Interviewer: The target is OR486, with this sequence: MPSEEEEKRRAKQVAKEKILEQNPSSKVQVRRVQKQGNTIRVELEITENGKKTNITVEVEKQGNTFTVKRITETVGSLEHHHHHH

The starting nanobody is: QVKLEESGGGSVQAGGSLRLSCAASGHTSGILTMGWFRQVPGKEREGVARIITSTGSTWYADSVRDRFTISQDNAKNTVYLQMNSLKLEDTAIYYCTLLANDEENDDETKRVWGQGTQVTVSS

A model of the two together, with the target as the first chain:
């Protein structure tokens, strides 16, 4: 009986772990979580040395597996994408 | 609240080894990472090693790679830093640290620091 709330919780956990793997000294904070079908978008704010960066992590649910599929970073008025898989 | 208790520091001759320990206690269910930073007086703190507790994934600073090994005992919420082939430049205060989900709101995280442990490497 996996609720949408439980799916979001698991997606948040996977997203935070992935970002901390790539940014070992950072603090992370979840700002928003949206589910669209089997894709859960986790919007994170990363803080490192007082500097804040916004990141969106797309997590795909396949059965009981939650996998990071895309990481997108927003920097000022410019956007660029960091693909993962 | 999560508390960190560190042990294992001290003095050693260059080329020697030391093992640091750091145990987390209190509300430990939300821990995401554990590891160490170090600081030489007058310089910024630098990351040394970190482990993601759920996966065991490790990270090392380039300056310590292949000489230091981080490991964990999840049953005790304890991490260890094995420091081999120590050099004079490894002399610093070593701070155990963790990042954890906030107890009440897992959208937030908190970083907790240990008291610091002096490591001194002499020739």
């Amino acid at each position: 009986m996996p609720s949408e709330e439980e799916e979001k919780r698991r997606a948040k956990q996977v997203a935070k772990e992935k970002i901390l793997e790539q940014n070992p000294s950072s603090k992370v904070q979840v700002r928003r979580v949206q589910k669209q079908g089997n894709t859960i978008r986790v919007e994170l704010e990363i803080t490192e040395n007082g500097k804040k960066t916004n990141i969106t992590v797309e997590v795909e649910k396949q059965g009981n597996t939650f996998t990071v599929k895309r990481i997108t970073e927003t920097v000022g008025s410019l956007e660029h994408h960091h693909h993962h898989h | 609240q999560v508390k960190l208790e560190e042990s294992g520091g001290g003095s050693v001759q260059a080329g020697g080894s030391l093992r640091l320990s750091c145990a987390a206690s209190g509300h430990t269910s939300g821990i995401l990472t554990m590891g160490w930073f170090r600081q030489v007086p007058g310089k910024e703190r630098e990351g040394v090693a970190r482990i993601i507790t759920s996966t065991g994934s490790t990270w090392y600073a380039d300056s310590v790679r292949d000489r230091f090994t981080i490991s964990q005992d999840n049953a005790k919420n304890t991490v260890y830093l094995q420091m081999n082939s120590l050099k004079l430049e490894d002399t610093a205060i070593y701070y155990c640290t963790l990042l954890a989900n906030d107890e009440e709101n897992d959208d937030e995280t908190k970083r907790v620091w240990g008291q610091g442990t002096q490591v001194t490497v002499s020739s």

Designer: Every structure and effect described here comes from computational prediction rather than measurement.

Interviewer: The first round is Glu108Asp/Thr109Leu/Arg111Leu, in the binder's CDR3 loop. Would it lose grip on the target?

Designer: Yes, its predicted grip loosens greatly, so the starting design remains the baseline. There, Glu108 rests against target Gln29, while Thr109 and Arg111 hydrogen-bond to the target backbone at Val28 and Ser26. Leucine side chains cannot make such bonds, but the variant has no reliable pose, and no single mutation can be blamed.

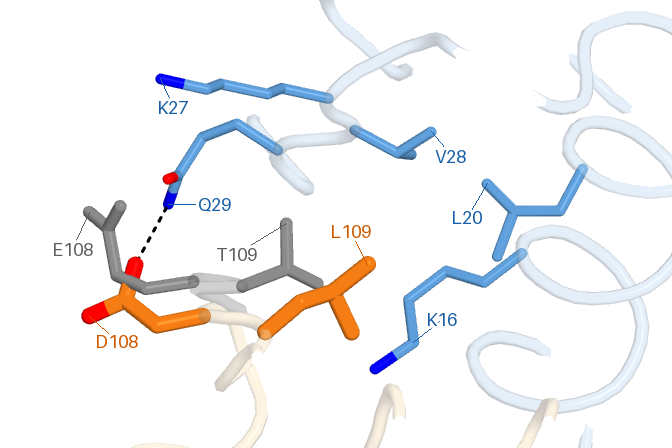
Thr109Leu and Glu108Asp are shown near target Lys27, Val28 and Gln29, with old side chains gray, new ones orange and target residues blue. The close-ups each come from a single predicted structure, whose polar contacts are dashed; a bond that most other predictions lack is treated as absent in the text.

Interviewer: What's the binding outcome of Glu108Ile alone?

Designer: A large predicted improvement, and it becomes the baseline. Glutamate lay against Gln29 on the target's strand, whereas isoleucine only grazes it, so contacts don't explain the gain. Possibly the branched side chain favors an extended backbone suited to lying alongside that strand.

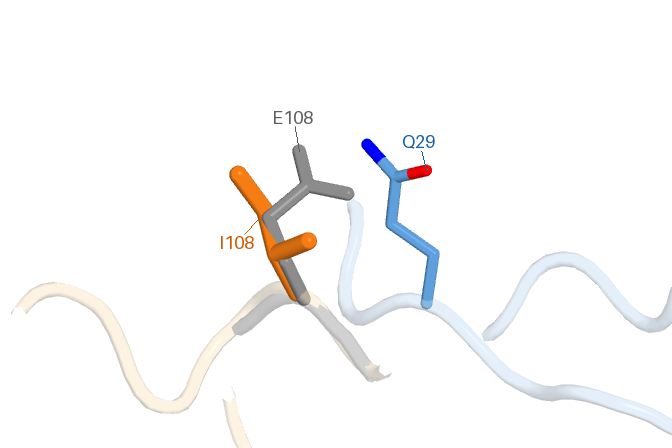
Glu108Ile is shown beside target Gln29.

Interviewer: With Thr33Val/Ser54Arg/Thr58Ile, does the binder become less sticky?

Designer: No, it is predicted to be about equally sticky, and the baseline stays. In CDR2, Arg54 replaces a hydrogen bond to target Glu17 with packing and a salt bridge, while position 58 makes no lasting contact either way. In CDR1, Val33 only brushes target Leu20, where threonine packed. Binder Ile52 gains contact with Leu20, and binder Ser57 trades its hydrogen bond to target Glu21 for packing. Gains and losses may cancel.

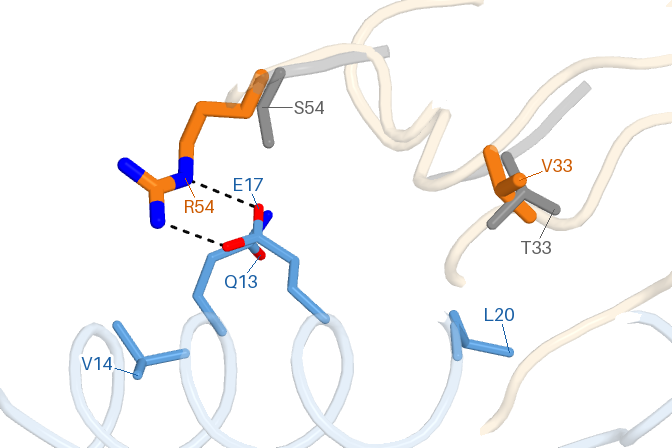
Ser54Arg and Thr33Val appear with target Glu17 and Leu20.

Interviewer: Should Thr33Val by itself be considered a downgrade from the baseline?

Designer: Yes, a severe predicted downgrade, so it is dropped. Thr33 sits against target Leu20, and the variant cannot be placed with confidence. Valine is nearly the same shape, which suggests that threonine's hydroxyl matters and that the accompanying mutations compensated in the previous round.

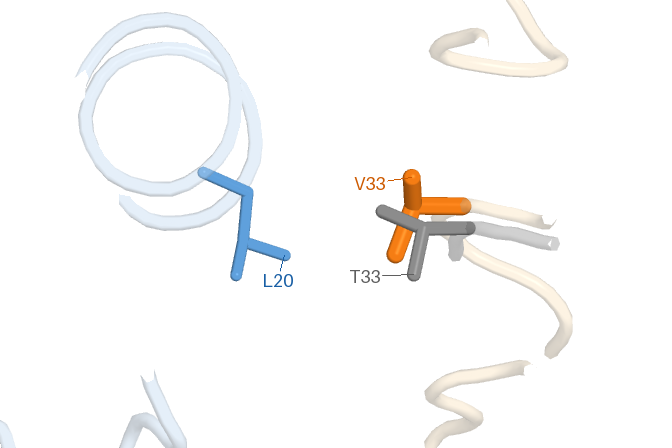
Thr33Val is shown next to target Leu20.

Interviewer: Is the binder improved by Asn101Ser, in CDR3?

Designer: It appears not; predicted binding worsens sharply, and Asn101 stays. Asparagine hydrogen-bonds to Lys16 on the target's helix. The shorter serine may fit this spot less well, though there is no dependable pose to check.

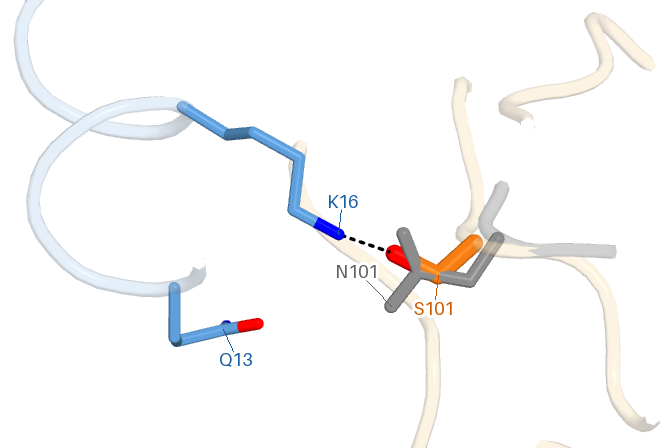
Asn101Ser appears with target Gln13 and Lys16.

Interviewer: What would you expect if Asp106Trp were applied?

Designer: Expect much weaker binding, so it is not kept. In CDR3, Asp106 forms a salt bridge with target Lys12, and its backbone hydrogen-bonds to target Lys16. The variant's placement is uncertain, but swapping a small anion for a bulky neutral ring would remove that charge pairing.

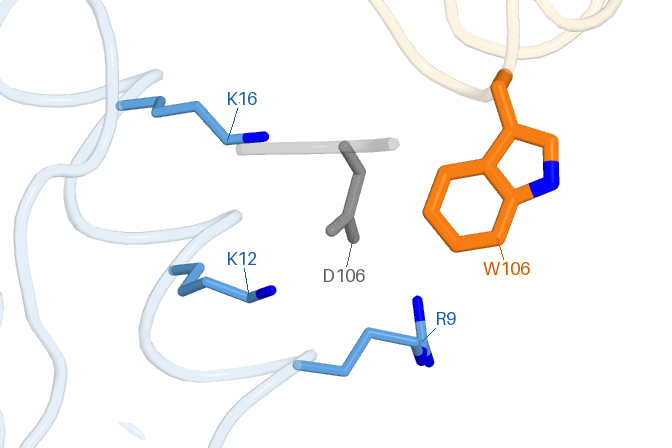
Asp106Trp is laid onto the earlier design's pose, near target Arg9, Lys12 and Lys16.

Interviewer: If Leu32Val/Leu99Asp/Thr109Glu were made, would it lose grip?

Designer: Yes, its modelled grip loosens drastically, and the baseline holds. Leu32 in CDR1 and Leu99 in CDR3 both press on target Leu20, with Leu99 also touching target Lys27, while Thr109 lies against target Val28. No trustworthy pose emerges. Shortening one leucine and bringing charges near these nonpolar surfaces is plausibly costly, but the effects can't be separated.

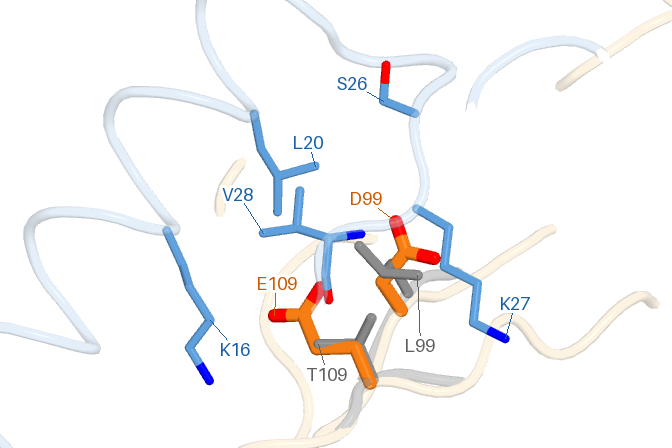
Thr109Glu and Leu99Asp are shown with target Leu20, Lys27 and Val28.

Interviewer: What's the outcome of Ser54Arg/Trp59Phe/Arg111Glu?

Designer: A predicted improvement, and all three enter the baseline. Arg54 again exchanges serine's hydrogen bond for packing and a salt bridge with target Glu17. Phe59, in CDR2, touches target Glu21 as well as Pro24, where tryptophan met only the proline. Binder Arg50 now lies against Pro24 and bonds to its backbone. Position 111 gives up its bond to target Ser26, which therefore seems dispensable. The credit belongs to the set.

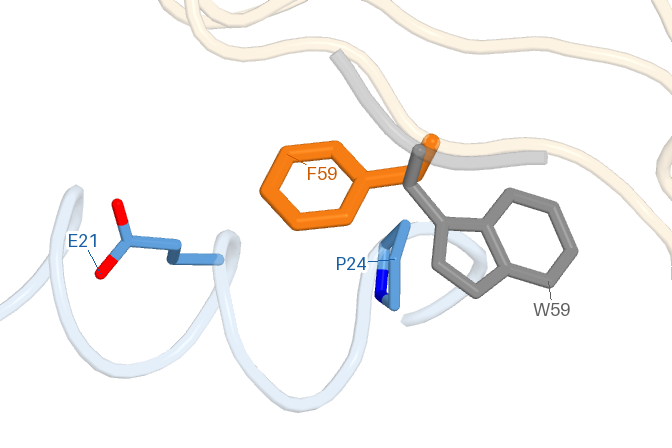
Trp59Phe appears beside target Glu21 and Pro24.

Interviewer: Does Arg50Thr/Asn105Asp/Asp107Tyr make the binder less sticky?

Designer: Yes, far less sticky by prediction, so it is discarded. In the baseline, CDR2's Arg50 holds target Pro24. In CDR3, Asp107 has a salt bridge to target Lys12 and pairs backbone to backbone with target Val30, while Asn105 has no stable contact. Two separate patches are altered at once, and without a credible pose the cause stays open.

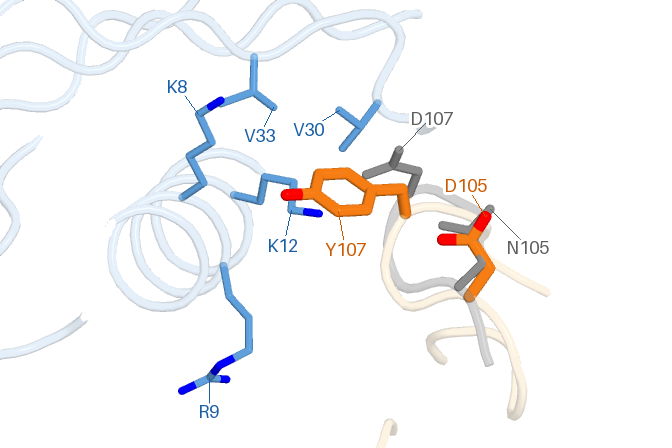
Asp107Tyr and Asn105Asp are laid onto the earlier design's pose, near target Lys12, Val30 and Val33.

Interviewer: Is Arg50Ile a downgrade?

Designer: No, essentially a lateral move in the predictions, and Arg50 stays. Isoleucine loses the hydrogen bond to the backbone of target Pro24 but nestles against both Pro24 and Ser25. Nonpolar contact with this target loop can apparently stand in for the bond.

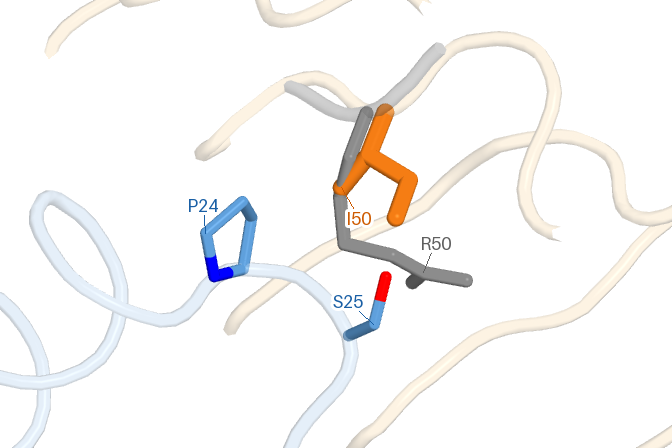
Arg50Ile is shown with target Pro24 and Ser25.

Interviewer: Is the binder improved by Arg54Pro/Asn101His/Thr109Asn?

Designer: It appears not; computed binding is far worse, leaving the baseline unchanged. The replaced residues engage target Glu17, Lys16 and Val28, respectively. Proline cannot form the salt bridge and constrains the backbone, while the other two alter hydrogen-bond geometry. Any could contribute, and the pose is too uncertain to say more.

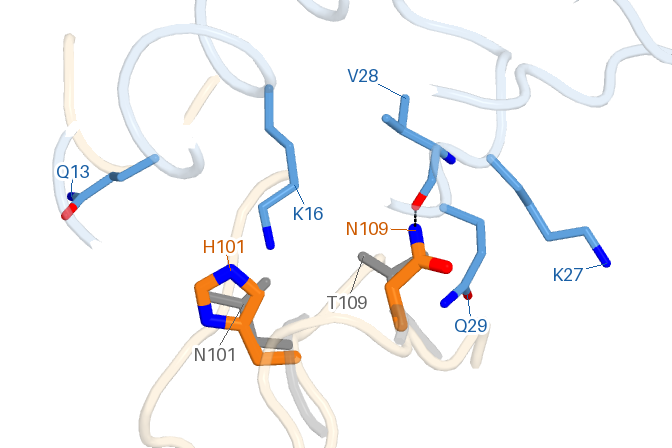
Thr109Asn and Asn101His appear near target Lys16, Val28 and Gln29.

Interviewer: What would you expect from Arg54Ser/Phe59Trp/Lys110Ala?

Designer: Expect weaker binding, likely, so none is adopted. Ser54 returns to a hydrogen bond with target Glu17, and Trp59 keeps target Pro24 but loses Glu21, which binder Ser57 now leans on. Position 110 in CDR3 has no lasting contact either way. This supports the value of the earlier CDR2 mutations, although Lys110Ala could act indirectly.

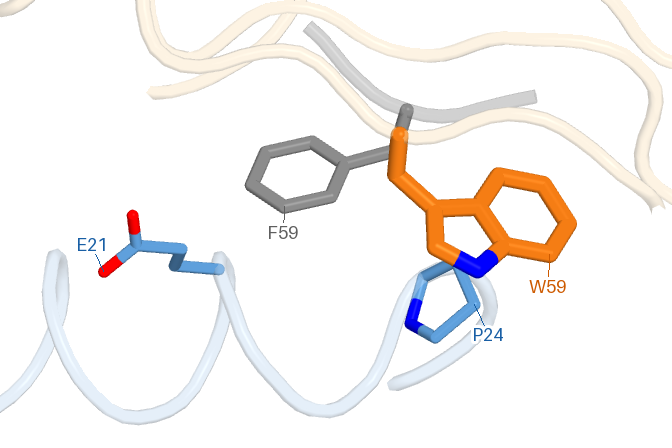
Phe59Trp is shown beside target Glu21 and Pro24.

Interviewer: Would Ile52Leu/Phe59Tyr/Leu99Met lose grip?

Designer: Yes, its predicted grip loosens, and the baseline stands. In CDR2, Leu52 keeps target Glu17 and Glu21 but loses Leu20, and Tyr59 lets go of Glu21 and Pro24. Framework Phe37 also loses target Ser25. Met99 preserves leucine's contacts, and binder Thr109 gains a backbone pairing with target Val28, so the trouble more probably lies around CDR2.

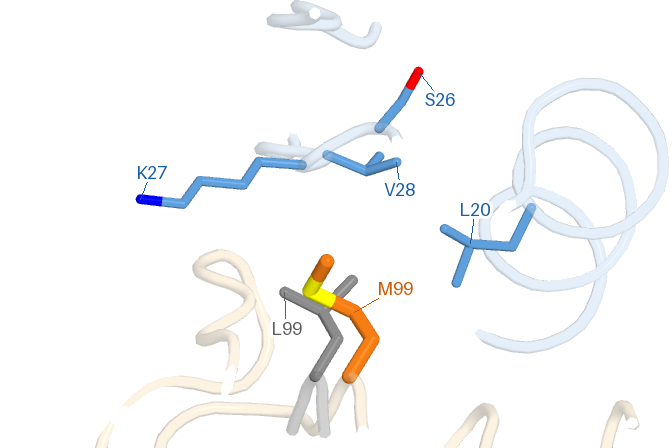
Leu99Met appears with target Leu20 and Lys27.

Interviewer: What's the binding outcome of Phe59Ile/Glu104Asp/Asp107Tyr?

Designer: A computed improvement, making this the baseline. Tyr107 gives up the salt bridge to target Lys12 but keeps the backbone bond with Val30 and spreads across target Lys12, Val30, Arg31 and Val33. An aromatic ring suits valines and the hydrocarbon stems of basic residues. Binder Asp106 adds packing against Lys12, Ile59 retains phenylalanine's contacts, and position 104 remains without a steady partner. Tyrosine is a tempting explanation, but it is never isolated and also appears in the much poorer Arg50Thr/Asn105Asp/Asp107Tyr variant.

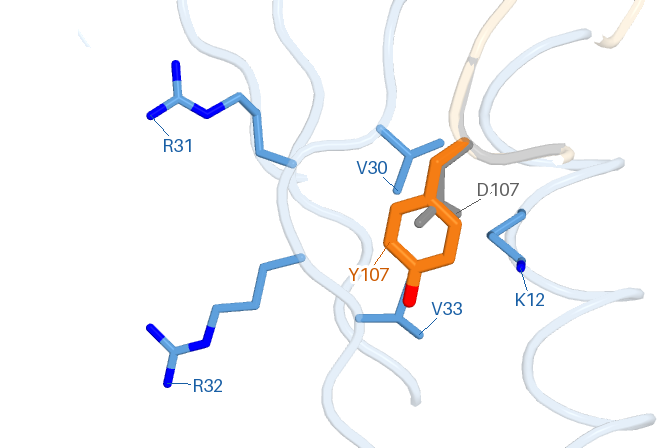
Asp107Tyr is shown among target Lys12, Val30, Arg31 and Val33.

Interviewer: With Thr33Val/Ile59Phe/Asn105Asp, does the binder become less sticky?

Designer: Yes, it is modelled as less sticky, so these are set aside. Val33 again only skims target Leu20. Phe59 touches the same target residues as isoleucine, position 105 still has no stable contact, and binder Ser57 gains packing with target Glu21. Thr33Val is the natural suspect, given its result alone.

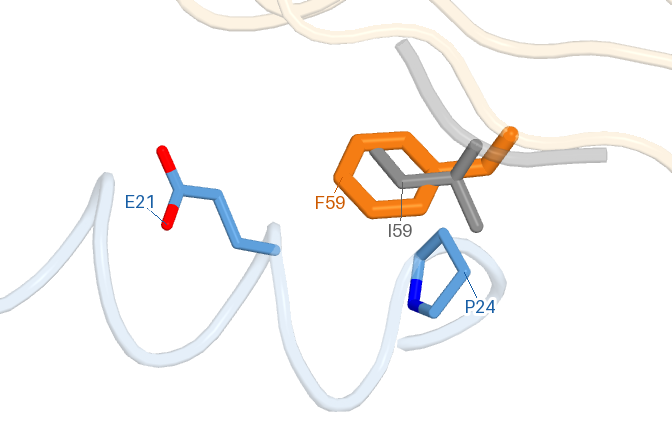
Ile59Phe appears next to target Glu21 and Pro24.

Interviewer: On this baseline, should Asn101Ser be considered a downgrade?

Designer: Yes, again a large predicted downgrade, and Asn101 remains. Serine still hydrogen-bonds to target Lys16, so that bond alone is not enough. Binder Leu99 and Glu111, both touching target Lys27 in this baseline, lose it. Meanwhile binder Leu32 and Thr109 pick up Lys16, and Ile52 meets target Glu21. Asparagine may help hold CDR3 in position.

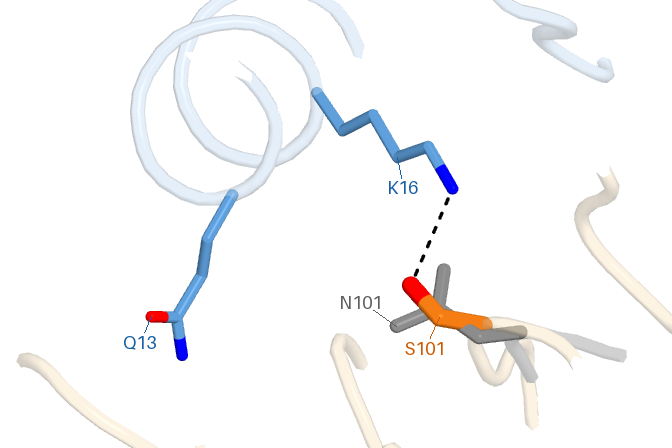
Asn101Ser is shown near target Gln13 and Lys16.

Interviewer: Is the binder improved by Asp106Tyr?

Designer: It appears not; predicted binding falls steeply, and Asp106 is retained. Aspartate offers target Lys12 both packing and a salt bridge, whereas the tyrosine variant has no convincing pose. As with tryptophan, lost charge, added bulk or both may be responsible.

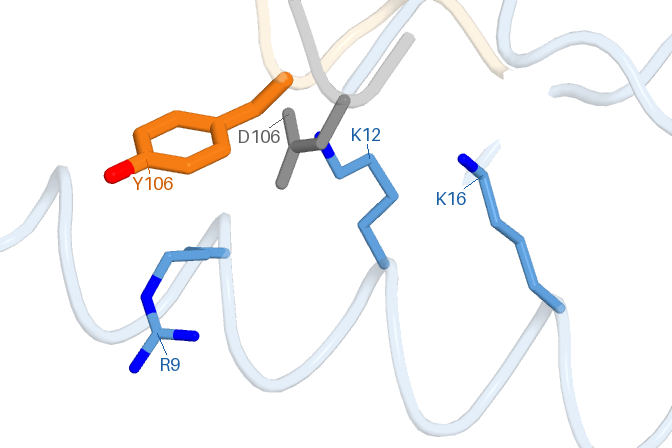
Asp106Tyr appears with target Arg9, Lys12 and Lys16.

Interviewer: Which design is best overall?

Designer: The one carrying Ser54Arg/Trp59Ile/Glu104Asp/Asp107Tyr/Glu108Ile/Arg111Glu. It is predicted to bind far better than the start, with a confidently modelled interface.

Its sequence is: QVKLEESGGGSVQAGGSLRLSCAASGHTSGILTMGWFRQVPGKEREGVARIITRTGSTIYADSVRDRFTISQDNAKNTVYLQMNSLKLEDTAIYYCTLLANDEDNDYITKEVWGQGTQVTVSS

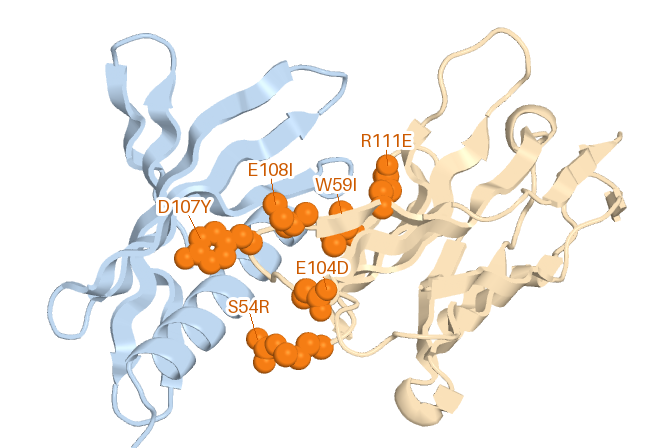
The whole final complex shows the target in pale blue and the binder in pale orange, with side chains that differ from the start as orange spheres.

Interviewer: What does this target want from a binder?

Designer: Along the target's helix, the predictions favor surrounding Leu20 with binder Leu32, Thr33, Ile52 and Leu99. They also favor complementary partners for its charges: binder Arg54 for Glu17, Asp106 for Lys12, Asn101 for Lys16 and Ser57 for Glu21.

At the target's Pro24 and Ser25 loop, they favor packing from binder Phe37, arginine or isoleucine at 50, and a nonpolar residue smaller than tryptophan at 59. Along the target's strand, they favor backbone hydrogen bonds from binder positions 107 and 109, tyrosine and threonine in the best design, with isoleucine between them. That isoleucine is the only gain traced to a single mutation.

They disfavor large aromatics at 106, serine at 101 and valine at 33. Acidic residues at 99 and 109 also look risky, though that evidence comes only from combined mutations.